The target was a Myb-like domain-containing protein from Brassicaceae.

Target sequence: EDADEDEHTVSDRRARRKWSPTEDIFLISAWLNTSKDPVVVNEQKDIAFWKRFTVYVSSSPKLAGLQKREPSNCKQRWGKINEGVCKFVGCYEAVTKQKSSGQSENDVLKMVHEMFFNDNKVKFTLEHAWLELRHDQK

Starting minibinder: SPEDEEYRKLTEEQLKTAKKAAKNVKNEKEVDKIVDKAKAAVQKSDLSLAKQFAIANRVGIYVDSKLKQ

A model of the two together, with the target as the first chain:
Amino acid sequence: EDADEDEHTVSDRRARRKWSPTEDIFLISAWLNTSKDPVVVNEQKDIAFWKRFTVYVSSSPKLAGLQKREPSNCKQRWGKINEGVCKFVGCYEAVTKQKSSGQSENDVLKMVHEMFFNDNKVKFTLEHAWLELRHDQK
Amino acid sequence: SPEDEEYRKLTEEQLKTAKKAAKNVKNEKEVDKIVDKAKAAVQKSDLSLAKQFAIANRVGIYVDSKLKQ
Repeated sequence: EDADEDEHTVSDRRARRKWSPTEDIFLISAWLNTSKDPVVVNEQKDIAFWKRFTVYVSSSPKLAGLQKREPSNCKQRWGKINEGVCKFVGCYEAVTKQKSSGQSENDVLKMVHEMFFNDNKVKFTLEHAWLELRHDQK
Repeated sequence: SPEDEEYRKLTEEQLKTAKKAAKNVKNEKEVDKIVDKAKAAVQKSDLSLAKQFAIANRVGIYVDSKLKQ
């Protein structure tokens, strides 16, 4: 009945809609290209960033799939990505400290996924995001 | 890299243009017009969409700062 309740429910459904790897990669890339700029870090409030992000996306033909995302959905998705990837990186670091000679990257990743599941009780599903964030550091 | 050099140069160009346009900015609609002009300019470039957004975002920060003065 209340608009606030409807808005909250709609926001939860939008947050639950599956984000494609393409949507995630653009979100991550936009954040990385702006977060390295001291002017952005020091002068742009968090809410202004997500509002400008969604406005920019709404007029970009190549990003049509993202046009239906609200600023709050994007902020929530970034938070989920950042949290999940940070946890996964922690697992990766723990596994590689125990890495013996001859283990393949696939062997390492299997162990990392197992550790992540054991620690968090959910599967890690953001490998594409981890790869994007890892690649940018190089 | 060539893309990074283009990004820096286009950022400088768009900020210079925005500085001139923002001398008498009076309201958010005028801010939006200046940012839209920057968006249109960067969309003609070969830059990635993320870098295009980064330039438009930087212009917005600058012009917003002038509206508050």

Every structure and outcome here was a computed prediction, not a laboratory measurement.

With D64L in place, the first mutant was predicted to engage the target worse than the starting design, which remained the reference. D64, in the binder's helix 3, had formed a salt bridge with target R52. Leucine could not pair with that charge, which may explain why no reliable bound arrangement emerged in this background.

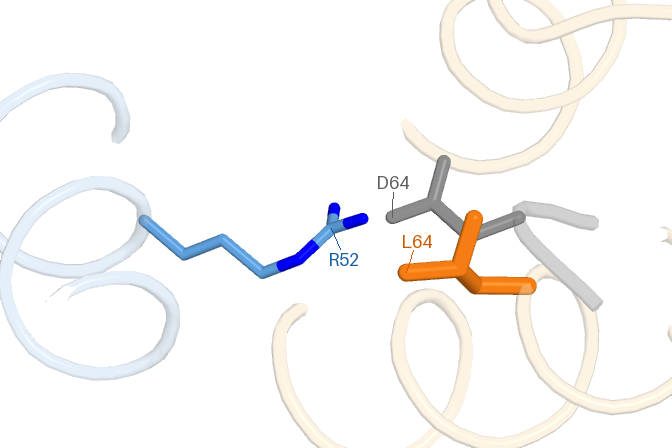
D64L beside target R52, with the old side chain in gray, the new one in orange and the target in blue. Throughout, dashed lines are the polar contacts of just the one model drawn; the description keeps to bonds found in a majority of the models.

Predicted engagement of the target by the L49P mutant strengthened, and it became the reference. Near the start of helix 3, leucine had rested against target F26, K62 and L63; proline kept only F26. Binder N57 gained contact with target R52, while binder Q52 lost its hydrogen bond to target Y56. Proline often suits a helix's first turn, so the benefit may have come from backbone geometry.

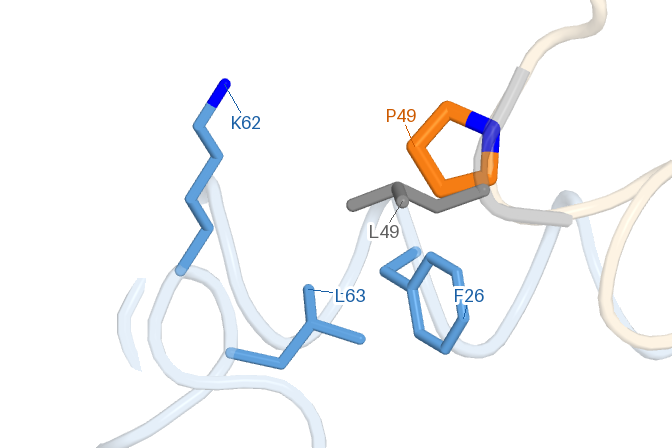
L49P with target F26, K62 and L63.

Against this new reference, D64L was predicted to leave a far poorer binder. Again the salt bridge to target R52 was removed, and again the complex could not be placed with confidence. The aspartate was retained.

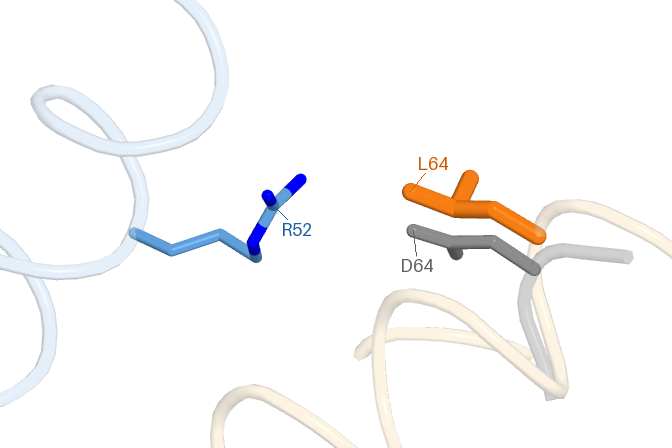
D64L beside target R52.

The next mutant carried R58H and was expected to bind much less readily. In helix 3, the arginine had lain against target D37 and V39 and paired with the charge of D37. Histidine, shorter and mostly neutral, probably could not replace it, though the modelled complex was too uncertain to show this.

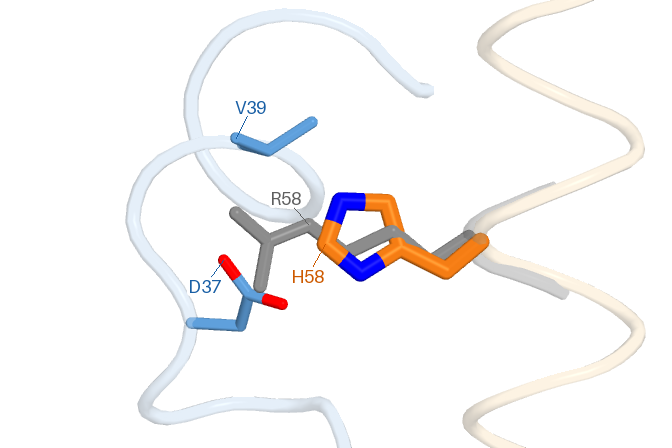
R58H laid onto the earlier design's pose, with target D37 and V39.

For K39I with A50V, the predicted interface was better than the reference's, and both edits were carried forward. In helix 2, isoleucine kept the lysine's packing on target Y56 but gave up its hydrogen bonds to the Y56 backbone and S59. In helix 3, valine extended the alanine's contact with target S29 to F26 and N33. Elsewhere, binder D32 gained a salt bridge to target K51 and binder Q43 bonded to the target S59 backbone, while some other contacts lapsed. Added nonpolar packing plausibly helped, but neither edit could be credited alone.

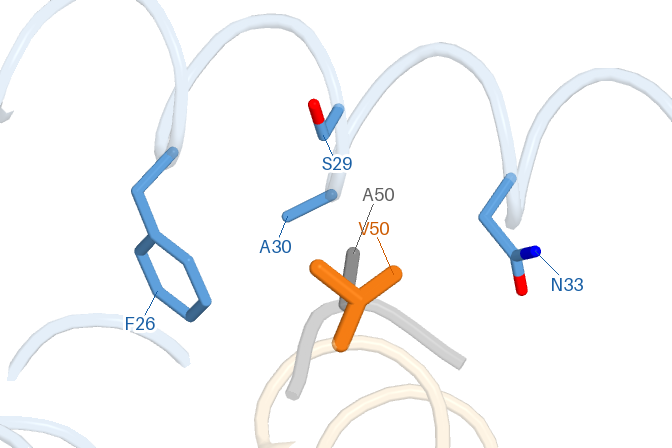
A50V with target F26, S29, A30 and N33.

F53Y and N57I came next, and predicted binding worsened sharply. In helix 3, binder F53 had nestled among target A30, F49, R52, F53 and Y56, while binder N57 had hydrogen-bonded to target Q44 and R52. The mutant had no dependable placement. Burying a hydroxyl, losing those hydrogen bonds, or both could have been responsible.

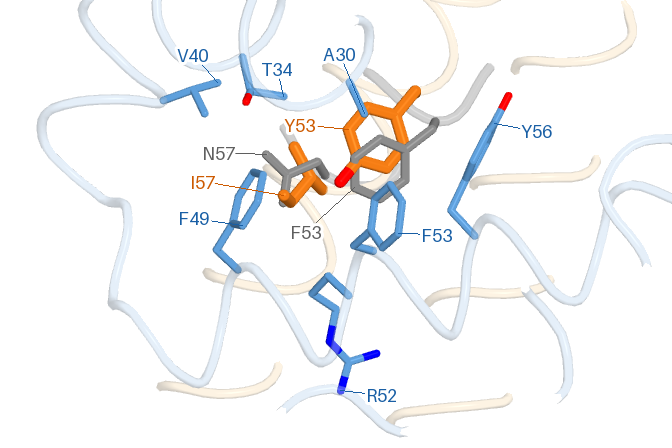
F53Y and N57I with target A30, F49, R52, F53 and Y56.

With I39S in place, the target was predicted to be engaged less well than by the reference. Serine still touched target Y56, but binder D32 lost its salt bridge and binder Q43 its bond to the target backbone. A larger nonpolar side chain may have held helix 2 in better position.

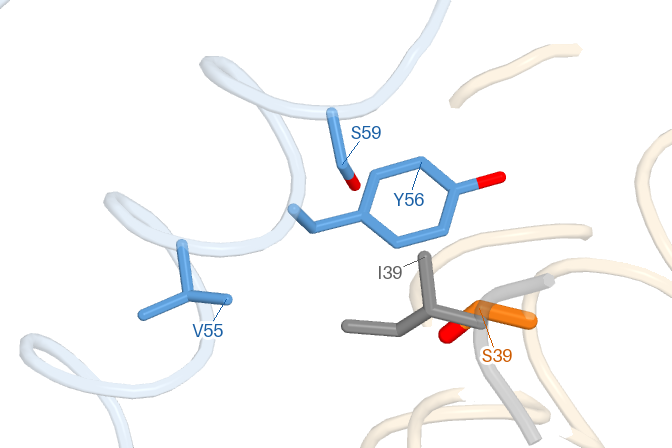
I39S with target V55, Y56 and S59.

Modelled engagement by the A56Q mutant waned greatly. The alanine, in helix 3, had only grazed target R52. Glutamine added a hydrogen bond to that residue's backbone, but the salt bridge from binder D32 to target K51 disappeared. The longer side chain may have crowded the interface, outweighing its new bond.

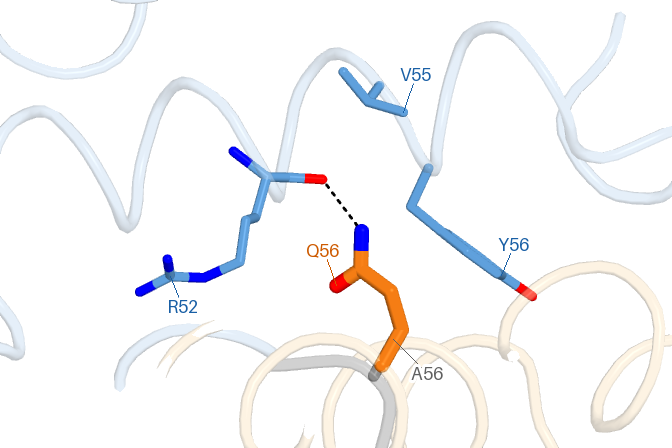
A56Q with target R52, V55 and Y56.

Against the reference, Q43N with D64L was predicted to make a better binder, and the pair was kept. In helix 2, asparagine retained the hydrogen bond to the target S59 backbone but dropped the one to its side chain. Binder L64 only brushed target A48, and the salt bridge to R52 was gone. Binder I39 now reached target V55, and the backbones of binder D46 and P49 bonded to target K62 and Y56, respectively.

D64L had twice been unfavorable alone, so its effect evidently depended on context. The new contacts may have made the salt bridge dispensable, but Q43N was never tested separately.

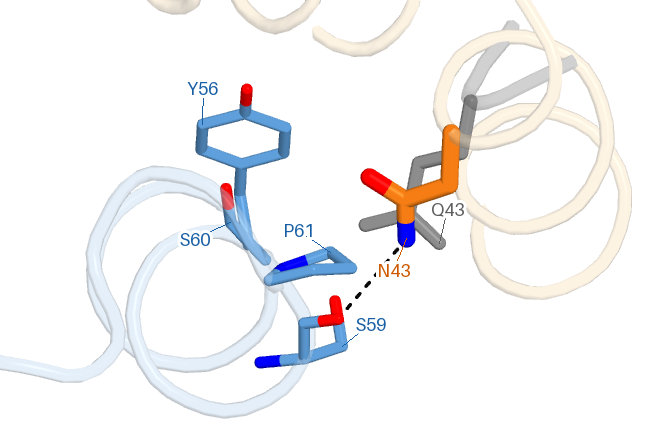
Q43N with target Y56, S59, S60 and P61.

The mutant bearing I61D was expected to bind about as before, and the reference stood. Isoleucine, in helix 3, had made only slight contact with target D37 and R52. Aspartate formed salt bridges with target K45 and R52, perhaps merely repaying the cost of taking charged groups out of water.

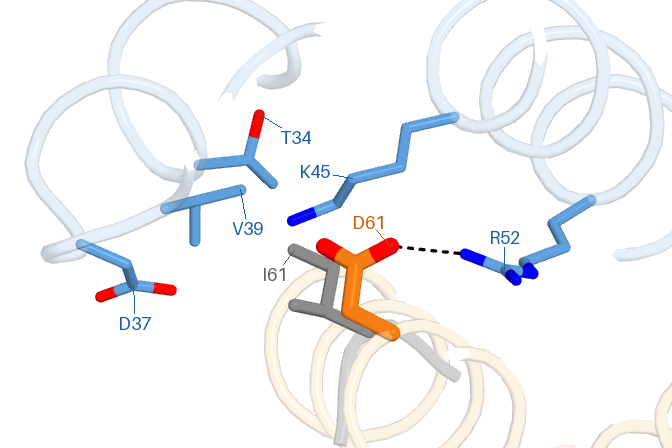
I61D with target D37, K45 and R52.

For Q52E, the predicted interface was roughly equal to the reference's, and the edit was not kept. In helix 3, glutamate preserved the glutamine's packing and hydrogen bond with target Y56 and added a salt bridge to target K62. A backbone bond to K62 passed from binder D46 to binder S45. The extra charge pair brought no clear benefit.

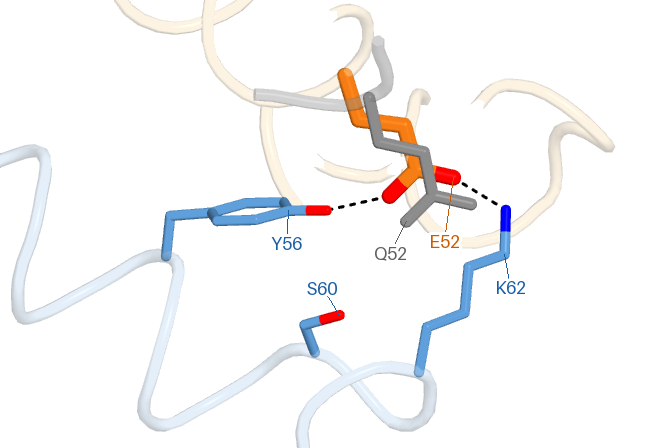
Q52E with target Y56, S60 and K62.

When D46S accompanied Q52E, predicted binding held about level, so neither was adopted. The glutamate behaved as before, while S46, in the binder's loop before helix 3, scarcely reached target K62. The backbone of binder S45 again supplied the bond, suggesting that this loop could meet K62 in more than one way.

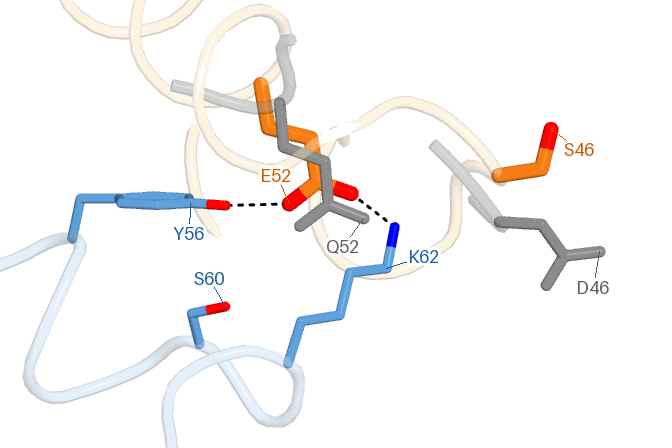
Q52E and D46S with target Y56, S60 and K62.

With I61V in place, the target was predicted to be engaged better, and this mutant became the reference. Where isoleucine had skimmed target D37 and R52, valine settled against V40 and E43. Binder R58 also regained contact with target V39. Removing one carbon may have let helix 3 sit more snugly against this region.

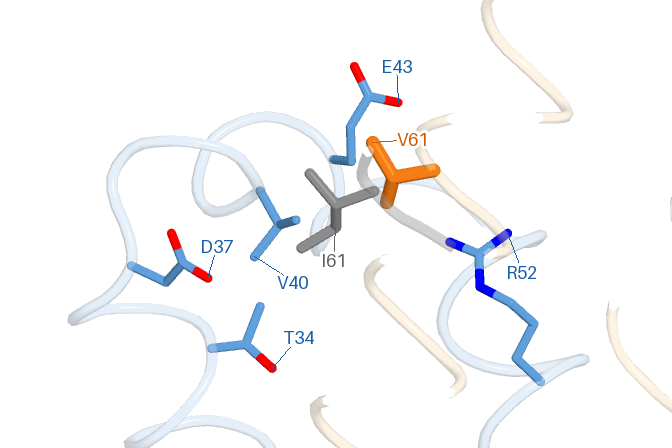
I61V with target D37, V40, E43 and R52.

Computed engagement by the mutant combining D36E and N57S fell steeply, with no trustworthy bound structure. Binder D36, in helix 2, had hardly touched target V55, whereas binder N57 had packed on target F49 and hydrogen-bonded to R52. Serine's shorter reach was the likelier cause, although the edits were not separated.

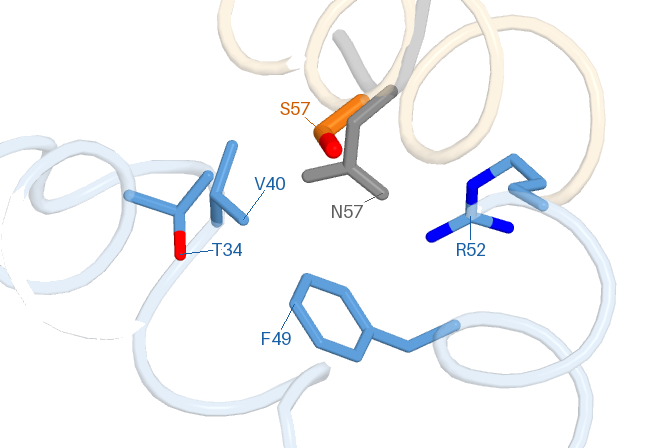
N57S with target T34, V40, F49 and R52.

Against the reference, F53K with G60K was predicted to leave a much poorer binder, whose position was uncertain. Binder F53 had filled the largely aromatic pocket, and binder G60, farther along helix 3, had lightly touched target R52. One lysine may have buried a charge, and the other may have crowded or repelled that arginine.

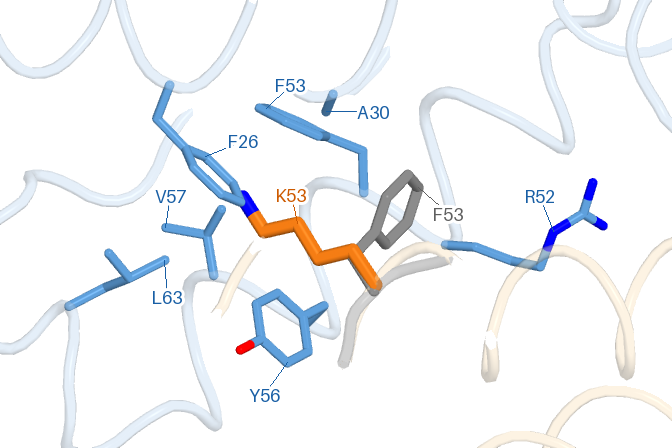
F53K laid onto the earlier design's pose, with target A30, R52, F53 and Y56.

The mutant carrying F53M and L64M was expected to bind far less readily. Binder M53 touched the same target residues as the phenylalanine, while M64 lost the leucine's faint contacts with target A48 and R52. Binder N43 gained a hydrogen bond to target S59, and binder P49 lost its backbone bond to target Y56. These changes did not account well for so large a drop; a flexible chain may have filled the pocket less well than a flat ring.

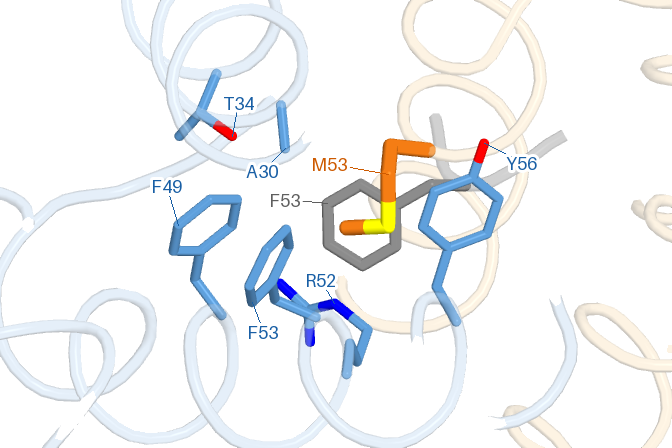
F53M with target A30, F49, R52, F53 and Y56.

For V50L, the predicted interface was about as good as the reference's, and valine stayed. Leucine kept the contacts with target F26, S29 and N33 and added A30. The site apparently had room for the larger side chain without rewarding it.

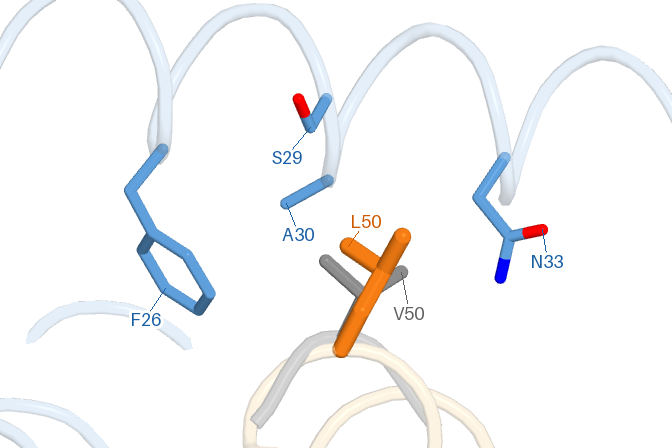
V50L with target F26, S29, A30 and N33.

The best design overall carried K39I, Q43N, L49P, A50V, I61V and D64L. Its modelled interface was confident, and it was predicted to bind far better than the starting design.

Final sequence: SPEDEEYRKLTEEQLKTAKKAAKNVKNEKEVDKIVDKAIAAVNKSDLSPVKQFAIANRVGVYVLSKLKQ

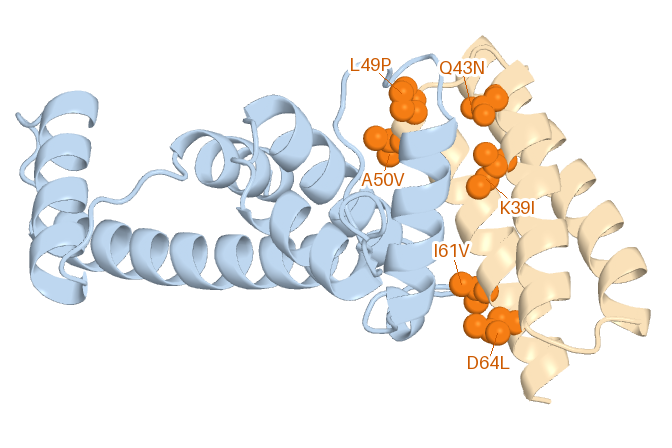
The whole final complex, with the target pale blue, the binder pale orange and side chains that differ from the start as orange spheres.

The predictions favored a nonpolar center on helix 3, with binder F53 among target A30, F49, R52, F53 and Y56. Around it they favored proline at binder position 49, valine or leucine at 50 against target F26, valine at 61 against target V40, and isoleucine at 39 against target V55 and Y56. Polar support came from binder N43 to the target S59 backbone, glutamine or glutamate at 52 to target Y56, N57 to target R52, and the loop backbone to target K62.

The predictions argued against serine at binder position 39, glutamine in place of the small A56, and histidine in place of R58. Every mutant replacing binder F53 or N57 fared far worse, though each carried a second edit. New salt bridges from positions 52 and 61 offered no clear predicted gain, and giving up the one at 64 was tolerated only alongside Q43N in a later background.